# Designing a minibinder against the protease Prp

The target was the ribosomal processing cysteine protease Prp from Thermanaerovibrio. Its binding site combined a helical face, a neighbouring stretch of strands and several loops. The binder was a 63-residue miniprotein that met this site through two helices and their connecting loop.

Target sequence: MTRVTFFFKGGLIVGFEAVGHSGAAARGEDVVCAAVSTLLQALELGMIQVVGVKNPDFQVDPRKPLRRMVWGQLEGEGWRVLVETVRLSLKSLASSYPKYIVVSEVERNDLSF

Starting binder: GREERRRLVRSLSLVLSILMFSGDFDDDDAPVIEAVGQKSQRNPDEVPDDLVERAARIVARAQ

The two are predicted to dock like this:
Amino acid sequence: MTRVTFFFKGGLIVGFEAVGHSGAAARGEDVVCAAVSTLLQALELGMIQVVGVKNPDFQVDPRKPLRRMVWGQLEGEGWRVLVETVRLSLKSLASSYPKYIVVSEVERNDLSF
Amino acid sequence: GREERRRLVRSLSLVLSILMFSGDFDDDDAPVIEAVGQKSQRNPDEVPDDLVERAARIVARAQ
Repeated sequence: MTRVTFFFKGGLIVGFEAVGHSGAAARGEDVVCAAVSTLLQALELGMIQVVGVKNPDFQVDPRKPLRRMVWGQLEGEGWRVLVETVRLSLKSLASSYPKYIVVSEVERNDLSF
Repeated sequence: GREERRRLVRSLSLVLSILMFSGDFDDDDAPVIEAVGQKSQRNPDEVPDDLVERAARIVARAQ
């Protein structure tokens, strides 16, 4: 199962982390992996190239597997539209493929990433 | 051009991420997946040509 966690601080999403294989044997796994990868990389690209976030904490570990980006607290509304669109899209995906993906939200009071 | 190369690097990073989350890659592929994944969003121009070629081969094998 792939777990996508959105990190909250002060009511605002400050980052995400995607961890774990979707599932070893299922044909639907490729669809989930493709959708998750596409949505998260669109979010990353939008934050870096469109919103203009400088030096986000960004990690890729193929062994866990893990993909994570933390942009911190931002001002304005444009980045929120982007993040909410991706978050809601991933929740819809998880509703269709509950064995392969779960979406969670966590308050980021612990900064040990 | 430069923009076309950037789009190629991001396209390879997308497929490598799919392979990463599916677990469909060799141990020898892991450093390429990590390096391309890390660089593609921050500085796609910094992905050297040899890594682009290795990534392309990994993607081709998965097809």

Every structure and outcome described here came from computation, and nothing was measured.

## The first helix

Mutant 1 combined p.Arg10Leu and p.Phe21Tyr, and the modelled interface improved. Binder Arg10 had only grazed target Gln41 and Leu45, whereas leucine rested against Leu45 and hydrogen-bonded through its backbone to Gln41. Tyr21 kept phenylalanine's seat among target Thr2, Ala18, Cys33, Pro65 and Arg67, adding hydrogen bonds to the backbones of Ala18 and Arg67. Better nonpolar packing or the new hydroxyl could have been responsible. Both changes were carried forward.

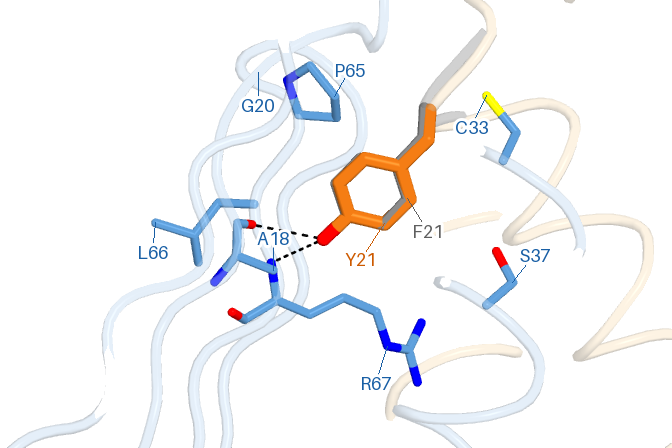
The p.Phe21Tyr change near target Ala18, Cys33, Pro65 and Arg67, with the old side chain gray, the new one orange and target residues blue. Throughout, dashed lines are the polar contacts of just the one model drawn; the text follows the consensus of the predictions, so the two can differ.

## The second helix and beyond

Mutant 2, with p.Glu34Lys and p.Pro44Leu, was expected to hurt badly. Binder Glu34 had lain against target Pro62, and binder Pro44 had brushed target Gln49. The mutant could not be placed reliably, leaving no contacts to explain the loss, and was dropped.

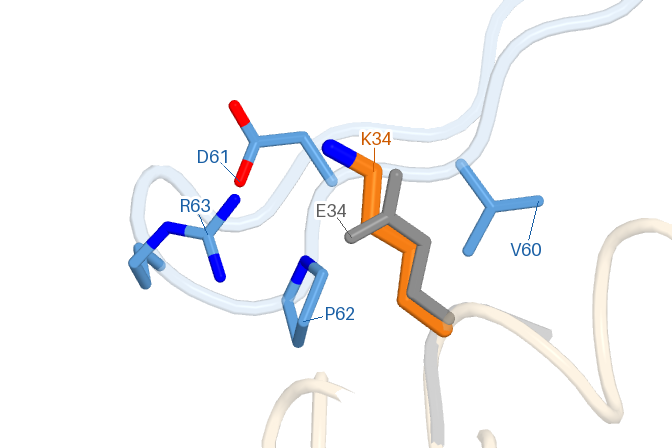
The p.Glu34Lys change, overlaid on the earlier pose, near target Pro62 and Arg63.

With p.Arg42Phe and p.Gln63Trp, mutant 3 underperformed in silico and was discarded. Binder Arg42 had touched target Phe58 and hydrogen-bonded to the backbone of Pro56. Phenylalanine gave up that bond, lay against Ile48, Pro56 and Phe58, and made a backbone hydrogen bond to Gln49. At the binder's end, Trp63 met target Gly28, where glutamine had skimmed Arg27. The added packing may not have repaid the lost arginine bond, though either change could have been the cause.

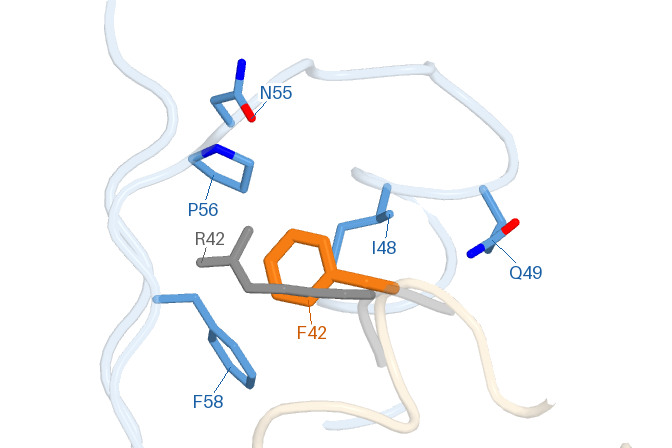
The p.Arg42Phe change beside target Ile48, Pro56 and Phe58.

Mutant 4, p.Gln41Ile, was predicted to stabilize the complex and became the best design so far. The binder's glutamine had hydrogen-bonded to target Glu44 and the backbone of target Gln41. Isoleucine lost those bonds but still nestled against target Gln41, Glu44, Leu45 and Phe58. A nonpolar side chain probably suited the leucine and phenylalanine better, and cost less to remove from water.

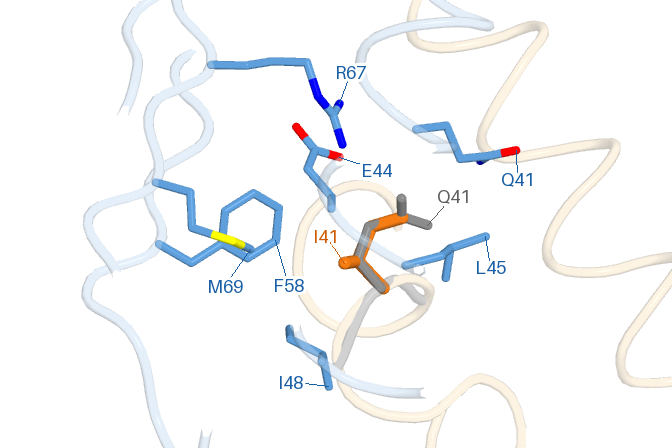
The p.Gln41Ile change among target Gln41, Glu44, Leu45 and Phe58.

## Around target Cys33 and Pro62

Mutant 5, the reversal p.Tyr21Phe, left the modelled interface about as good as before, and tyrosine stayed. Phenylalanine filled the same pocket and touched target Cys33, without the hydrogen bonds to Ala18 and Arg67. The ring therefore seemed to matter more than the hydroxyl, which suggested that Leu10 had supplied the gain in mutant 1.

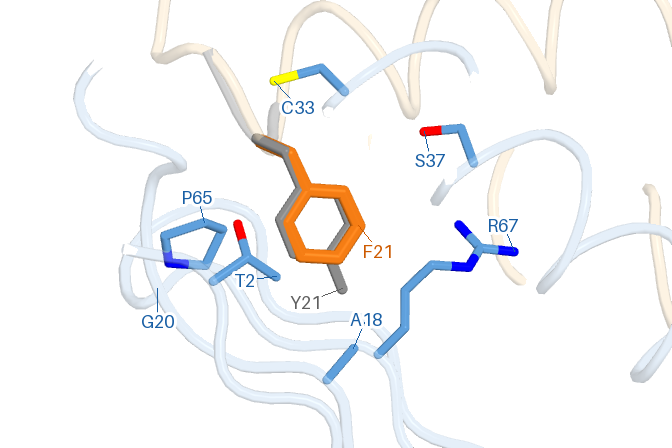
The p.Tyr21Phe change amid target Thr2, Ala18, Cys33, Pro65 and Arg67.

In mutant 6, p.Phe25Gly made the modelled interaction much weaker and was rejected. Binder Phe25 had leaned on target Pro62, and with glycine no dependable arrangement emerged. Removing the side chain plausibly cost nonpolar contact and loosened the binder's loop.

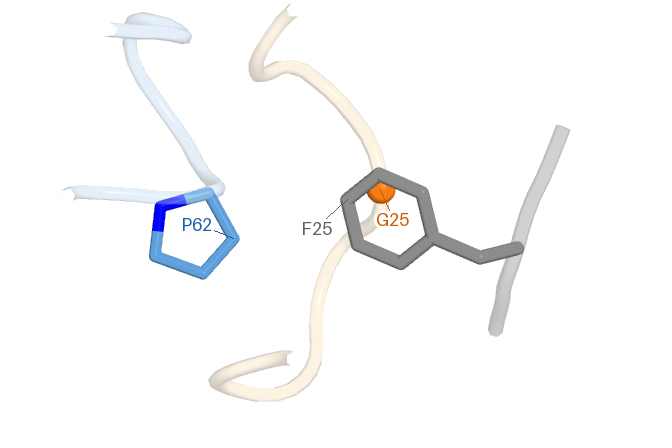
The p.Phe25Gly change, overlaid on the earlier pose, beside target Pro62.

Mutant 7 paired p.Glu34Val with p.Gln38Gly and was predicted to destabilize the complex severely, so neither was kept. Binder Glu34 had contacted target Pro62, while Gln38 had both touched target Phe58 and hydrogen-bonded to its backbone. The mutant's placement was uncertain. Glycine could not make that side-chain bond, and both new residues favor helices less than those they replaced.

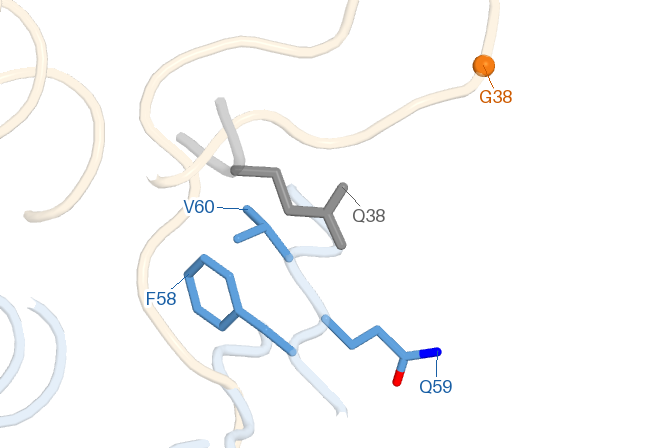
The p.Gln38Gly change, overlaid on the earlier pose, near target Phe58, Gln59 and Val60.

Mutant 8, carrying p.Ile18Leu and p.Phe25His, underperformed by a wide margin in silico and was set aside. Binder Ile18 had fitted against target Cys33 and Ala34, and Phe25 against Pro62. No trustworthy complex was obtained, so leucine's different shape and histidine's polarity both remained possible causes.

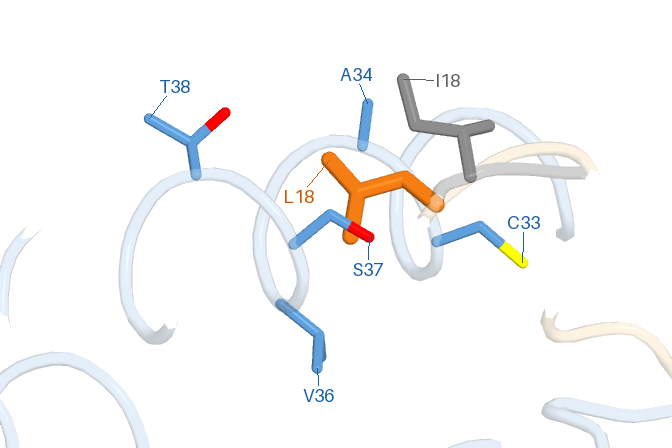
The p.Ile18Leu change, overlaid on the earlier pose, near target Cys33, Ala34 and Ser37.

For mutant 9, p.Phe25Leu, the modelled interaction held roughly steady, and Phe25 was retained. Leucine made only glancing contact with target Pro62. Given the glycine result, this position seemed to need nonpolar bulk, perhaps to support the loop, but not necessarily a ring.

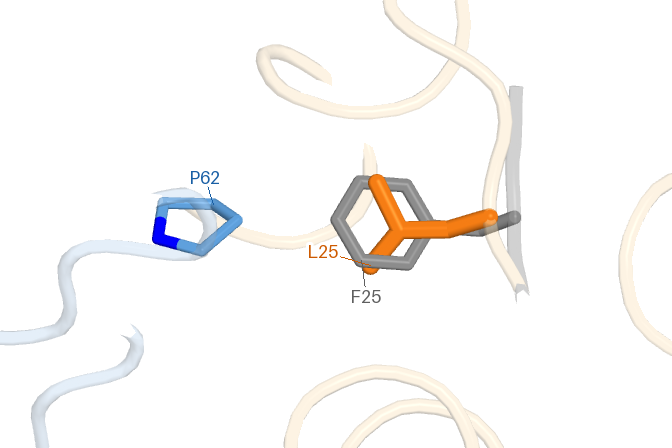
The p.Phe25Leu change next to target Pro62.

Mutant 10, p.Glu34Ala, was expected neither to help nor to hurt, and was not adopted. The binder's alanine touched target Pro62 just as glutamate had, so the negative charge appeared dispensable.

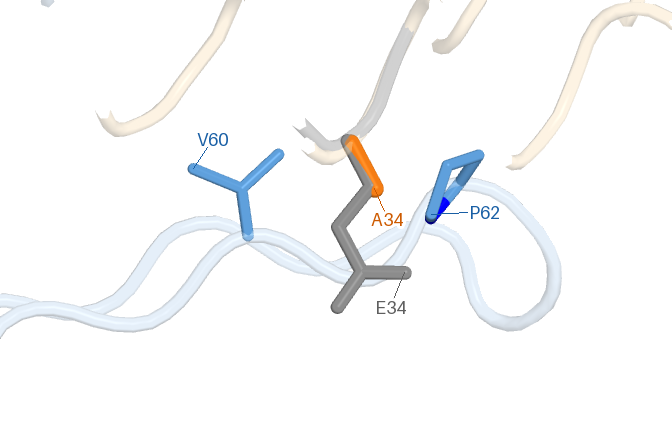
The p.Glu34Ala change near target Val60 and Pro62.

## The helical face and the neighbouring pocket

The change in mutant 11 was p.Ile41Pro, and the modelled interface deteriorated sharply, so Ile41 stayed. Proline still reached target Phe58 but lost Gln41, Glu44 and Leu45. Binder Leu10 also lost its contacts, and Ile18 its backbone hydrogen bond to target Ser37. Proline lacks the amide hydrogen that helices rely on, and a distorted second helix may have shifted the first.

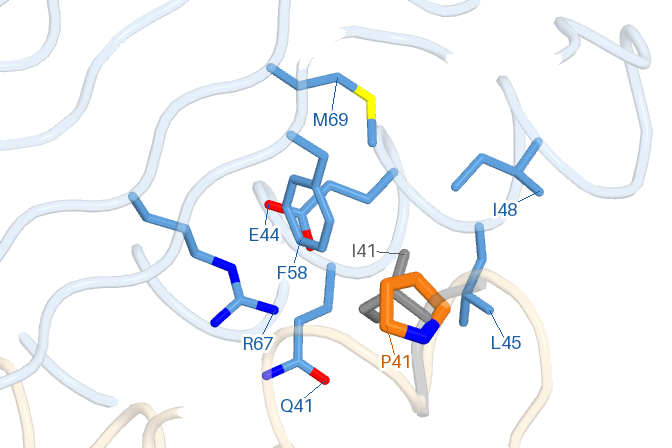
The p.Ile41Pro change near target Gln41, Glu44, Leu45 and Phe58.

Mutant 12, p.Tyr21Gln, was predicted to destabilize the complex and was not kept. Glutamine hydrogen-bonded to target Thr2 and the backbone of Gly20 and touched Cys33, but abandoned Ala18, Pro65 and Arg67. Binder Leu10, Ser17 and Ile18 lost hydrogen bonds too. New polar contacts apparently could not replace a ring that filled the pocket.

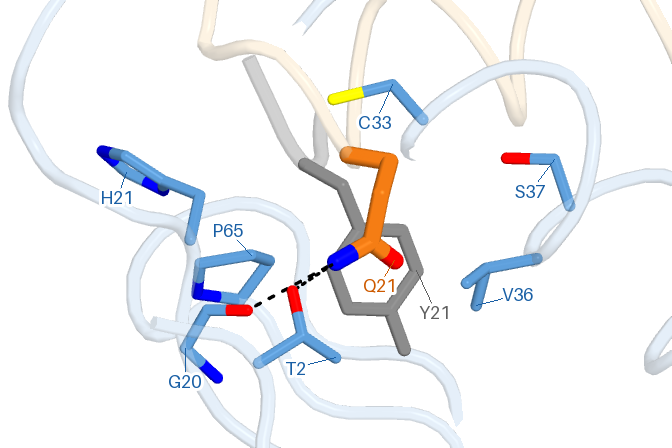
The p.Tyr21Gln change near target Thr2, Gly20, Cys33 and Pro65.

Mutant 13 joined p.Tyr21Phe to p.Ile41Tyr, which was expected to hurt greatly, and the pair was dropped. Phe21 sat as it had in mutant 5. Binder Tyr41 hydrogen-bonded to target Gln41 but lost Phe58, and the salt bridge between binder Asp27 and target Arg63 disappeared. Since Phe21 alone had been tolerated, the likelier cause was a tyrosine too large for isoleucine's place.

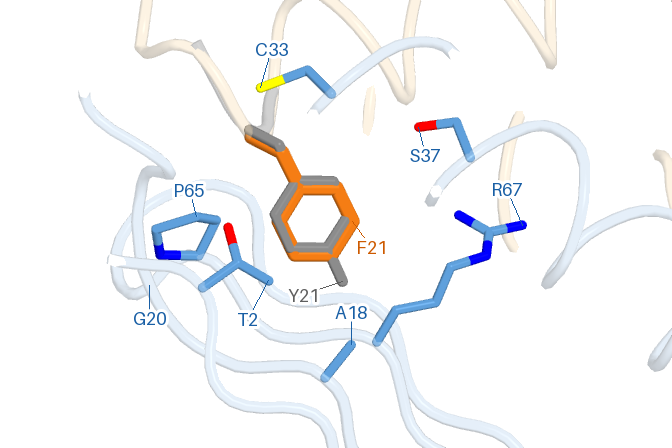
The p.Tyr21Phe change near target Ala18, Cys33, Pro65 and Arg67.

With p.Ile18Pro, mutant 14 had a far weaker modelled interaction and was rejected. Proline still touched target Cys33, Ala34 and Ser37, but the backbone hydrogen bond to Ser37 vanished. Binder Ser13 and Ser17 gained bonds to target Gln41, while Leu10 lost its contacts and Leu14 left Ser37. This rearrangement suggested that proline had bent or displaced the first helix.

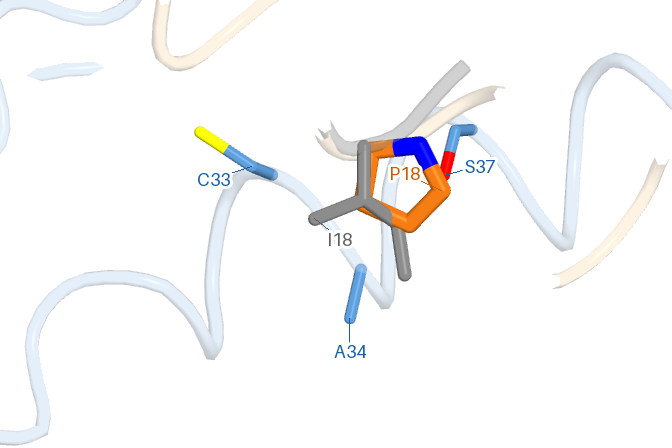
The p.Ile18Pro change beside target Cys33, Ala34 and Ser37.

Mutant 15 combined p.Tyr21Phe with p.Glu34Val and heavily underperformed in silico, so it too was discarded. The binder could not be located with confidence, leaving the pocket and Pro62 contacts unknown. With Phe21 tolerated alone, suspicion fell on Val34, also present in mutant 7. Valine branches close to the backbone and may have strained a helix that accepted glutamate or alanine.

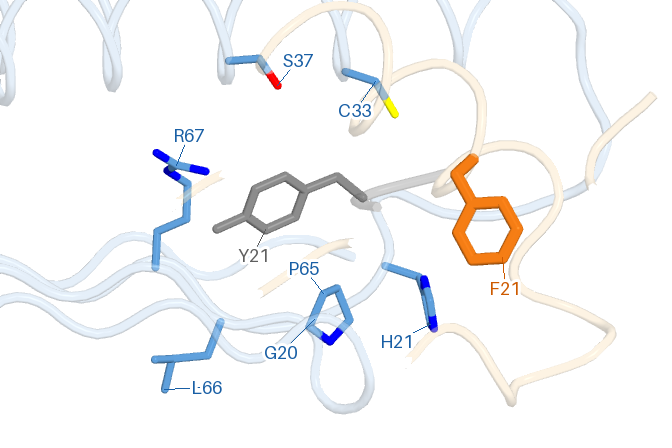
The p.Tyr21Phe change, overlaid on the earlier pose, near target His21, Cys33, Pro65 and Arg67.

Mutant 16, p.Arg6His, performed about equally in silico, and Arg6 remained. That binder arginine had merely brushed target Gln49, and histidine made no consistent contact, as would fit a peripheral position.

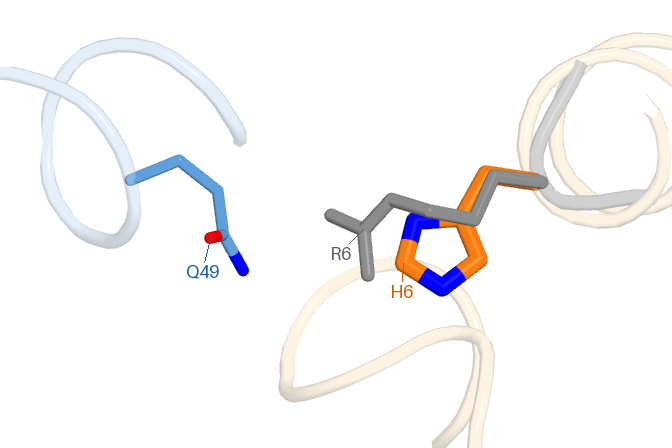
The p.Arg6His change near target Gln49.

## What the target wanted from a binder

The best design overall was mutant 4, carrying p.Arg10Leu, p.Phe21Tyr and p.Gln41Ile. It far outperformed the starting binder in silico, and its interface was predicted with confidence.

Final binder: GREERRRLVLSLSLVLSILMYSGDFDDDDAPVIEAVGQKSIRNPDEVPDDLVERAARIVARAQ

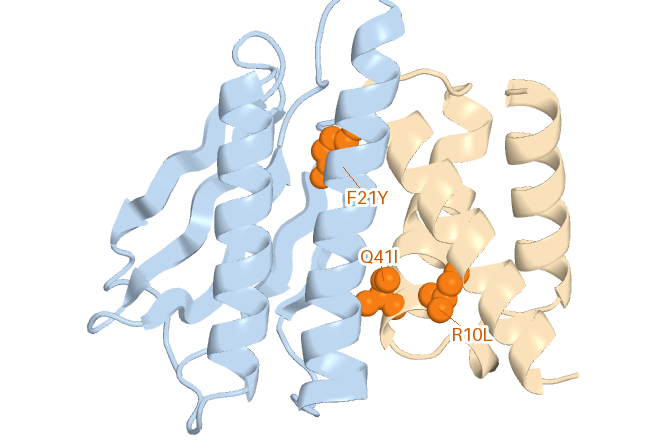
The final complex, with the target pale blue, the binder pale orange and the side chains that differ from the start as orange spheres.

The predictions favored an aromatic ring, tyrosine or phenylalanine, at binder position 21, filling the pocket by target Ala18, Pro65 and Arg67. They favored isoleucine at 41 against target Leu45 and Phe58, and probably leucine at 10 beside Leu45. Near target Pro62, they accepted phenylalanine or leucine at 25 and glutamate or alanine at 34.

The preferred design also kept binder Leu14, Ser17 and Ile18 along the target helix bearing Ser37, Met20 by target Pro65, and Asp27 paired with target Arg63. Its Gln38 and Arg42 hydrogen-bonded to the target backbone, although neither was changed in isolation.

The predictions disfavored proline at binder positions 18 and 41, glycine at 25 and glutamine at 21. Evidence from paired changes also argued, less firmly, against tyrosine at 41 and valine at 34.